The target is a putative glutaredoxin-like GlrX family protein from Actinomycetes.

Target sequence: MPNSAQPDVLVYTTAWCPYCWRLKRQLRGAGVVFTEIDVESDTAAAAYVLSVADGNRTVPTVRIGERVLVAPDFQQVLVALSEATGHAV

Starting minibinder: SKITEKQLIWMLKTFLEIVEKDPSAASDALEMAEDTKKDNPEFKDEIEEFEKAVKAIAKAKLQ

Backbone model:
Amino acid sequence: MPNSAQPDVLVYTTAWCPYCWRLKRQLRGAGVVFTEIDVESDTAAAAYVLSVADGNRTVPTVRIGERVLVAPDFQQVLVALSEATGHAV
Amino acid sequence: SKITEKQLIWMLKTFLEIVEKDPSAASDALEMAEDTKKDNPEFKDEIEEFEKAVKAIAKAKLQ
């Protein structure tokens, strides 16, 4: 089903984060389009994660539109996406 | 991405623990291993030992 109204999804990661690898794989398998941002190479992204995760560089951190999820599992991301797209999912 | 040996050791140990608790994560672990070898060929032997361990856990689940 085309979902061109999907909000921007940003996934903050590191290259060596196993939970990030699992979450990215799950999101891709569900057809979720997201942008991956590596907090080790992007100082503004690292600062953002610090500001929303109580001073920790917690990854994965997921931003969906204006909402942020710190260390979510896949189901939590799906619920947040459903809420952001008008509960039709 | 290039990683340090300390990051590699932590990553492999952590992912192995994930696979031990949930063997359905084995395919995720193997994909990570392949991508990591691509950018970090100096760690090929360590990563291949990890791949063997992941496959062994996945095989044991089927029994």

All structures and effects on binding described here were predicted by a model, and none was measured in a laboratory.

The first candidate changed Met32 to His in the binder's second helix, where the methionine rested against the target's Trp21. Were the binder to take on this mutation, the predicted result would be a loss of binding. The model could not place the variant reliably, so there were no new contacts to explain the loss. The starting design remained the incumbent.

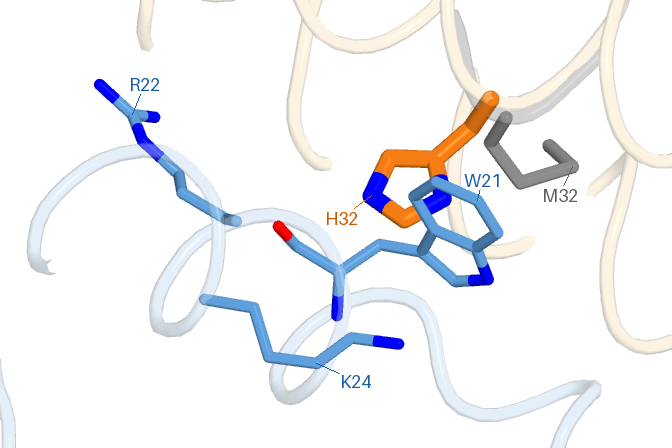
Met32 to His, overlaid on the earlier pose near target Trp21, Arg22 and Lys24, with the old side chain gray, the new one orange and target residues blue. The close-ups each come from a single predicted structure, whose polar contacts are dashed; the text follows the consensus of the predictions, so the two can differ.

Next came Gln7 to Leu with Met11 to Tyr, both in the first helix. Gln7 had touched target Trp16 and hydrogen-bonded to Glu40, while Met11 lay against target Trp16 and Pro18. For this variant, the interface was predicted to bind worse. No trustworthy binding arrangement emerged. Leucine cannot make glutamine's hydrogen bond, and tyrosine may have been too bulky, but neither mutation was tested alone.

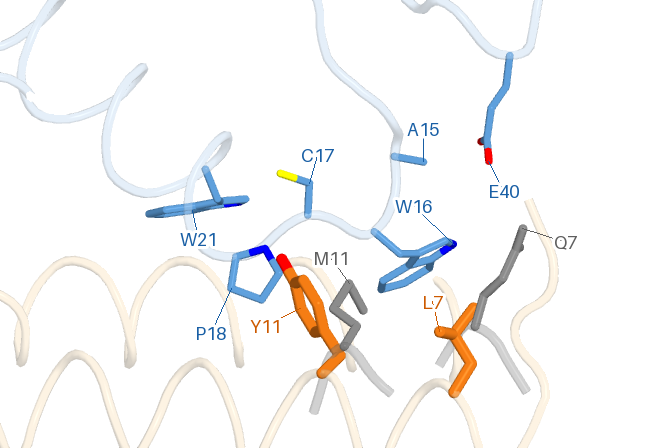
Gln7 to Leu and Met11 to Tyr, near target Trp16, Pro18 and Glu40.

Phe15 to Trp enlarged a first-helix ring that sat against target Pro18 and Trp21. Grafting it onto the incumbent improved the modelled grip on the target. Trp15 kept those partners and also reached target Arg22, while binder Met32 gained contact with target Trp16. The larger indole probably covered this surface more fully, offering a flat face to both proline and arginine. The mutation was carried forward.

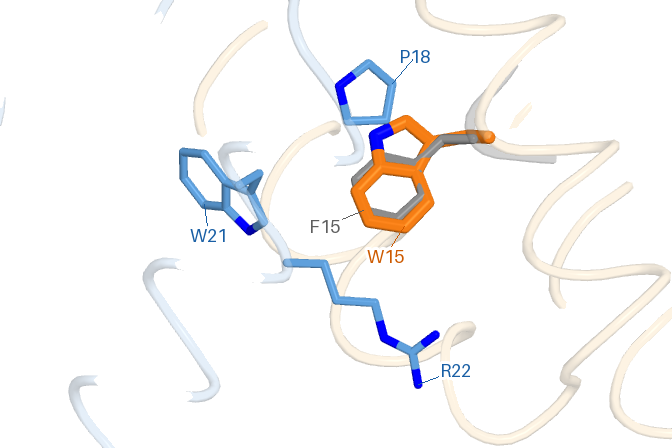
Phe15 to Trp, beside target Pro18, Trp21 and Arg22.

In the second helix, Ala25 to Ser was paired with Glu31 to Phe. Ala25 had leaned on target Arg22, and Glu31 had lain against target Trp21 and Arg25, forming a salt bridge with the latter. With both in place, the binder underperformed the incumbent in the prediction. Ser25 only grazed Arg22, and Phe31 retained just Trp21. Losing the charge pair was a plausible cause, though the serine may have contributed.

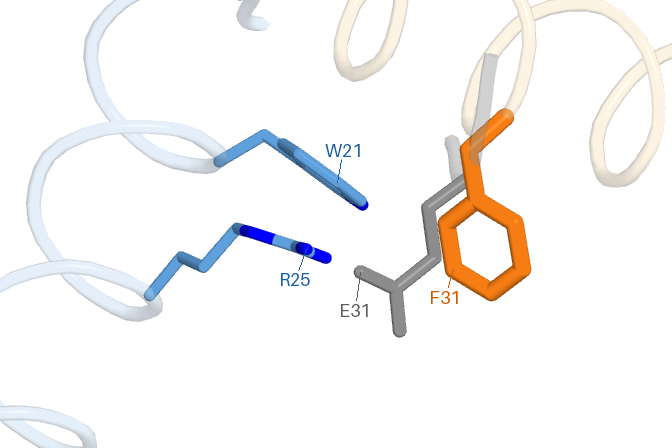
Glu31 to Phe, with target Trp21 and Arg25.

Trp15 to Leu replaced the binder's indole spanning target Pro18, Trp21 and Arg22. This variant was computed to bind far less strongly than the incumbent. Leu15 reached only Pro18, while binder Ala25 came away from target Arg22 and binder Asp35 from target Trp21. Hydrophobicity alone seemed insufficient at a position suited to a broad ring.

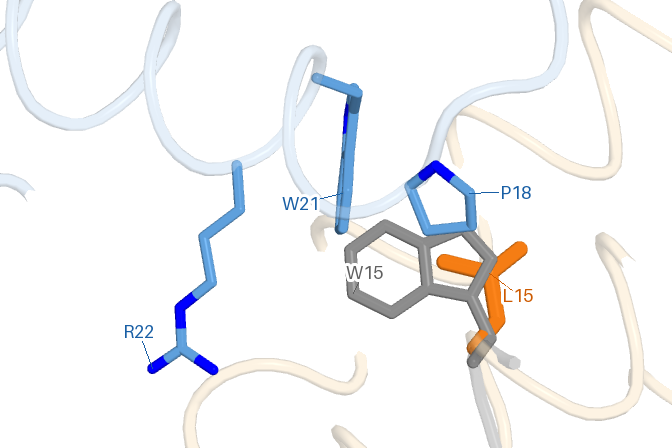
Trp15 to Leu, facing target Pro18, Trp21 and Arg22.

Another candidate changed Trp10 to Tyr in the first helix, where the tryptophan contacted target Trp16 and Pro18. There was reason to expect that this made binding stronger. Tyr10 stayed against Trp16 but gave up Pro18, so the contacts did not explain the gain. Perhaps the smaller ring was easier to accommodate. Tyr10 joined Trp15 in the new incumbent.

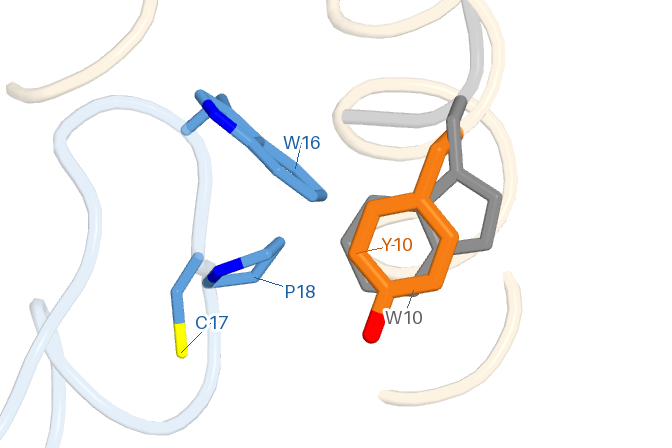
Trp10 to Tyr, alongside target Trp16, Cys17 and Pro18.

Ser1 to Asn, at the binder's N-terminus, came with Asp35 to Gln in the second helix. Ser1 had only brushed target Ala15, and Asp35 had rested on target Trp21. Were the binder to adopt both, the expected result would be weaker binding. Asn1 settled against Ala15 and hydrogen-bonded to target Asp38, but Gln35 nearly lost Trp21. A hydrogen bond from a flexible chain end may have been worth too little to compensate.

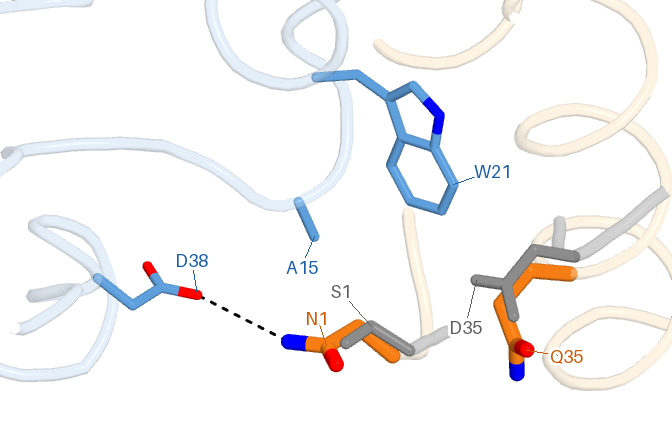
Ser1 to Asn and Asp35 to Gln, with target Ala15, Trp21 and Asp38.

Asp35 to Val then altered the same neighbour of target Trp21 on its own. For this variant, the modelled interface bound about as well as before. Valine also lay against Trp21, suggesting that the contact did not require a negative charge. The incumbent kept Asp35.

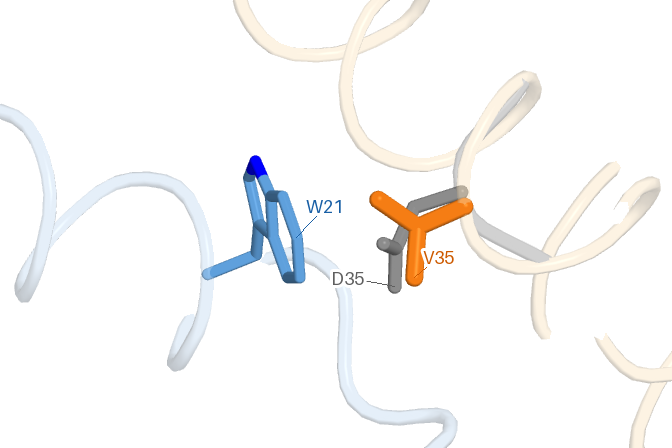
Asp35 to Val, next to target Trp21.

Thr14 to Ile changed a first-helix residue nestled against target Pro18 and Tyr19. Adding it to the incumbent loosened the predicted grip. Ile14 had the same partners, but target Trp21 now touched binder Asp28 and no longer Asp35. The extra bulk may have nudged the helices out of position, or the threonine hydroxyl may have been useful.

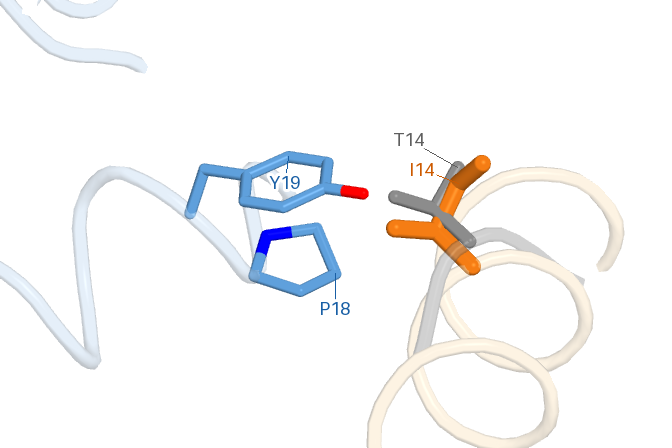
Thr14 to Ile, beside target Pro18 and Tyr19.

The next candidate combined Tyr10 to Lys with Trp15 to Phe. In the incumbent, Tyr10 lay on target Trp16, and Trp15 on target Pro18 and Trp21. With these in place, the binder was predicted to fall far short of the incumbent. Lys10 found no lasting partner, although Phe15 kept Pro18 and Trp21. Binder Gln7 lost its hydrogen bond to target Glu40, and binder Glu31 and Met32 left target Trp21 and Trp16, respectively. Removing aromatic surface at both positions probably unsettled the wider interface.

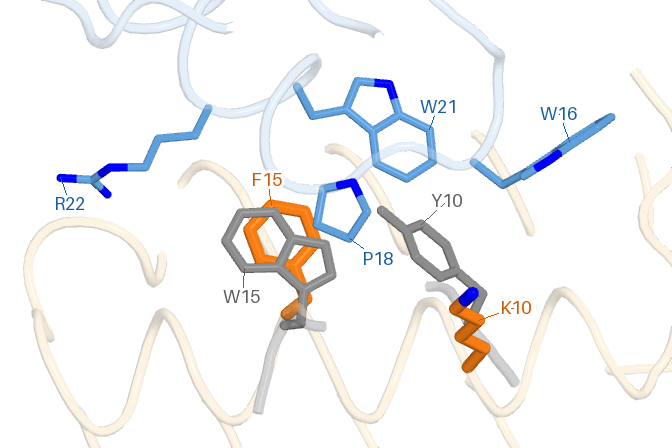
Tyr10 to Lys and Trp15 to Phe, with target Trp16, Pro18, Trp21 and Arg22.

Ile3 to Leu, in the binder's opening loop, was tried with Tyr10 to Phe. Both original residues touched target Trp16. The variant was computed to bind less strongly than the incumbent. Both replacements still met Trp16, while target Trp21 traded binder Asp35 for Asp28. The tyrosine hydroxyl or the shape of isoleucine might have mattered, but the contacts gave no clear answer.

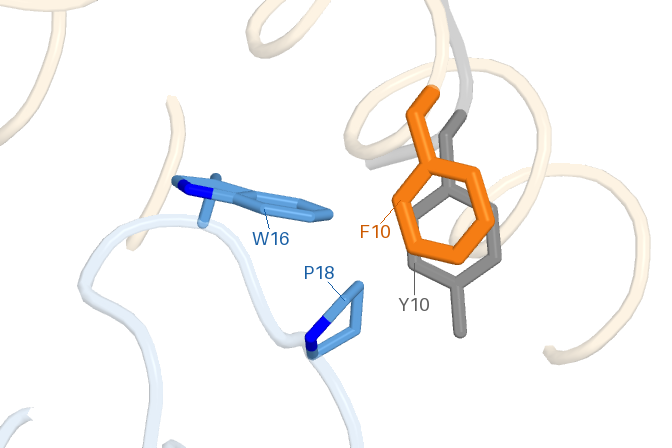
Tyr10 to Phe, near target Trp16 and Pro18.

Met32 to His and Asp35 to Val were then made together. By now Met32 contacted target Trp16, Cys17 and Trp21, and Asp35 still touched Trp21. The model gave reason to expect stronger binding from the pair. His32 lay against Trp16 and Trp21 and hydrogen-bonded to the backbone of target Ala15, while Val35 held on to Trp21. Both entered the incumbent.

Histidine can combine ring packing with a directional hydrogen bond, which plausibly helped, since Val35 alone had made little difference. Yet His32 had hurt the starting design. Its value apparently depended on Tyr10, Trp15, Val35 or some combination of these binder residues.

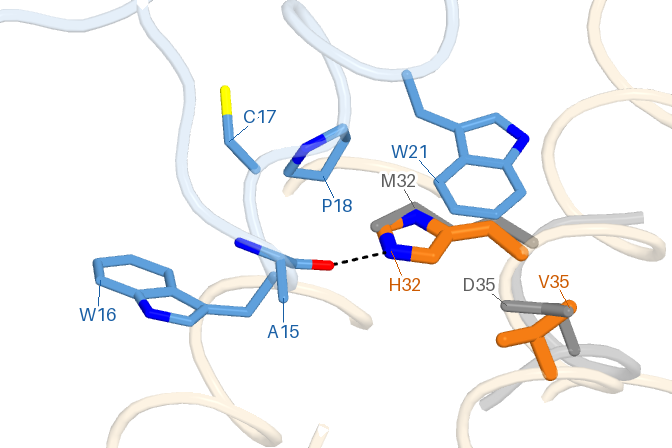
Met32 to His and Asp35 to Val, with target Ala15, Trp16, Cys17 and Trp21.

Asp22 to Gln, in the loop between the binder's first two helices, accompanied His32 to Val. Asp22 had formed a salt bridge with target Arg22, and His32 had engaged target Ala15, Trp16 and Trp21. Were the binder to take on this pair, predicted binding would decline. Gln22 made a hydrogen bond in place of the salt bridge, Val32 kept only Trp21, and binder Val35 lost that same tryptophan. Either the missing charge or the missing ring could have been responsible.

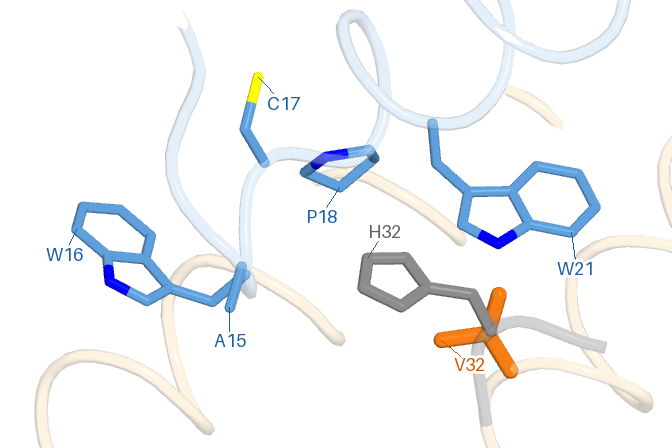
His32 to Val, near target Ala15, Trp16 and Trp21.

Ser27 to Asp added a charge at a second-helix position with no consistent target contact. For this variant, the interface was expected to bind much the same. Asp27 found no steady partner either, suggesting that an acid offered little unless placed to pair with a target arginine. The mutation was not kept.

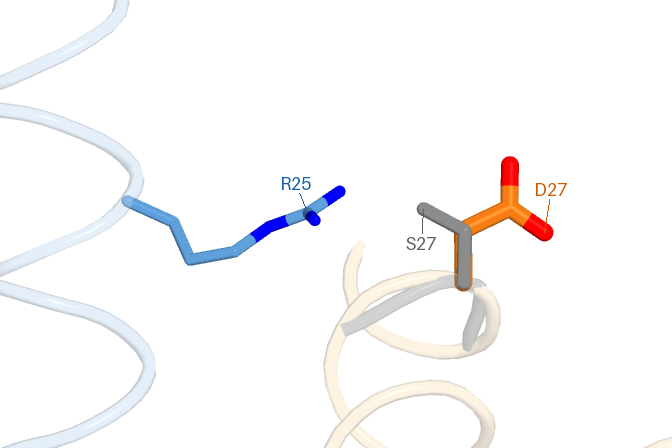
Ser27 to Asp, shown with target Arg25.

Ile18 to Asn came with Asp22 to Ile. Ile18, in the first helix, had fitted against target Pro18, Tyr19 and Arg22, and Asp22 had paired with that arginine. Grafting both onto the incumbent weakened its computed hold. Asn18 retained only Tyr19, and Ile22 scarcely reached Arg22. The likely problem was a polar group on a packing surface, a greasy one facing a charge, or both.

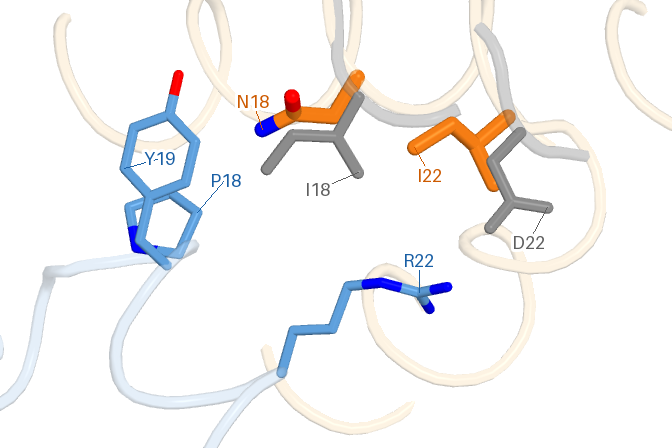
Ile18 to Asn and Asp22 to Ile, with target Pro18, Tyr19 and Arg22.

Trp15 to Val put a short, branched side chain where the binder's indole met target Pro18, Trp21 and Arg22. With it in place, the binder underperformed the incumbent by a wide predicted margin. Val15 still touched Pro18 and Trp21, but the binder shifted. Its Ile18 moved from target Pro18 and Tyr19 to Trp21, its Gln7 lost target Glu40, and its Asp22 and Ser24 made new polar contacts with target Arg25. The large ring probably helped set the whole binding orientation.

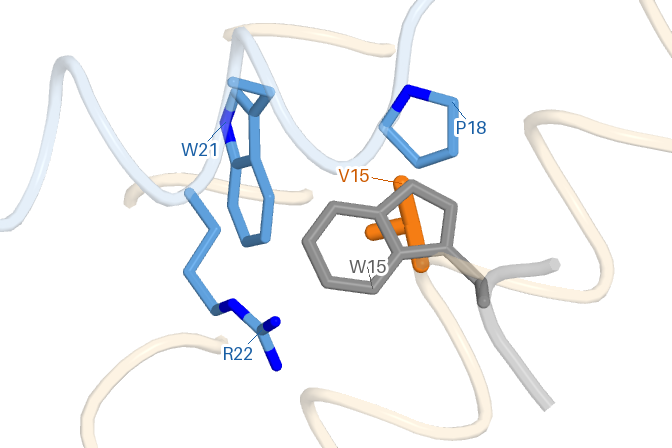
Trp15 to Val, beside target Pro18, Trp21 and Arg22.

Met11 to Val was combined with Ile18 to Phe. Met11 had contacted target Trp16 and Pro18, and Ile18 target Pro18, Tyr19 and Arg22. The variant was predicted to bind far less strongly than the incumbent. Both new residues kept those partners, yet the hydrogen bonds from binder Gln7 to target Glu40 and from binder His32 to target Ala15 disappeared. Shrinking one side chain while enlarging another may have disturbed the fit, though neither could be blamed individually.

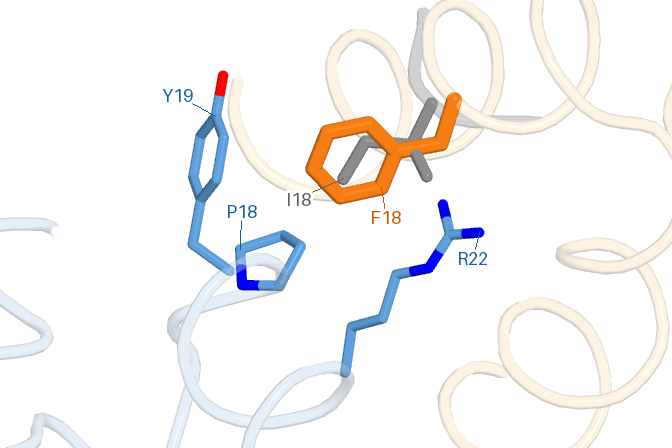
Ile18 to Phe, facing target Pro18, Tyr19 and Arg22.

The best design overall carried Trp10 to Tyr, Phe15 to Trp, Met32 to His and Asp35 to Val. It had a confidently modelled interface and was predicted to bind far better than the starting design.

Final sequence: SKITEKQLIYMLKTWLEIVEKDPSAASDALEHAEVTKKDNPEFKDEIEEFEKAVKAIAKAKLQ

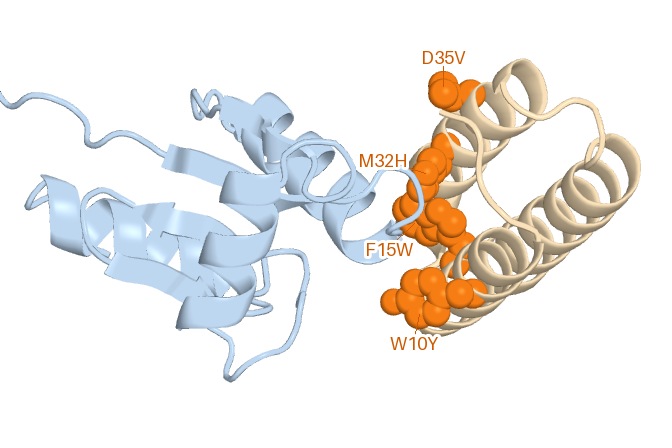
The final complex, with the target pale blue, the binder pale orange and side chains that differ from the start as orange spheres.

For this target, the predictions favor a binder that covers Trp16, Pro18, Tyr19 and Trp21 with closely fitting side chains. The clearest preference is tryptophan at binder position 15, where phenylalanine did worse and leucine or valine far worse. Tyrosine is preferred at position 10, against target Trp16. With those rings and Val35 present, the predictions also favor binder His32, which touches target Trp16 and Trp21 and hydrogen-bonds to the Ala15 backbone. Binder Thr14 is preferred to isoleucine, and Met11 and Ile18 appear worth keeping.

Around that core, the models favor binder Gln7 for target Glu40, Asp22 for target Arg22, and Asp28 and Glu31 for target Arg25. That evidence is softer: Asp28 was never mutated, and the others, like Met11 and Ile18, changed only in pairs. The predictions argue against shrinking position 15, giving up those salt bridges, or relying on extra polar groups at the periphery to improve binding.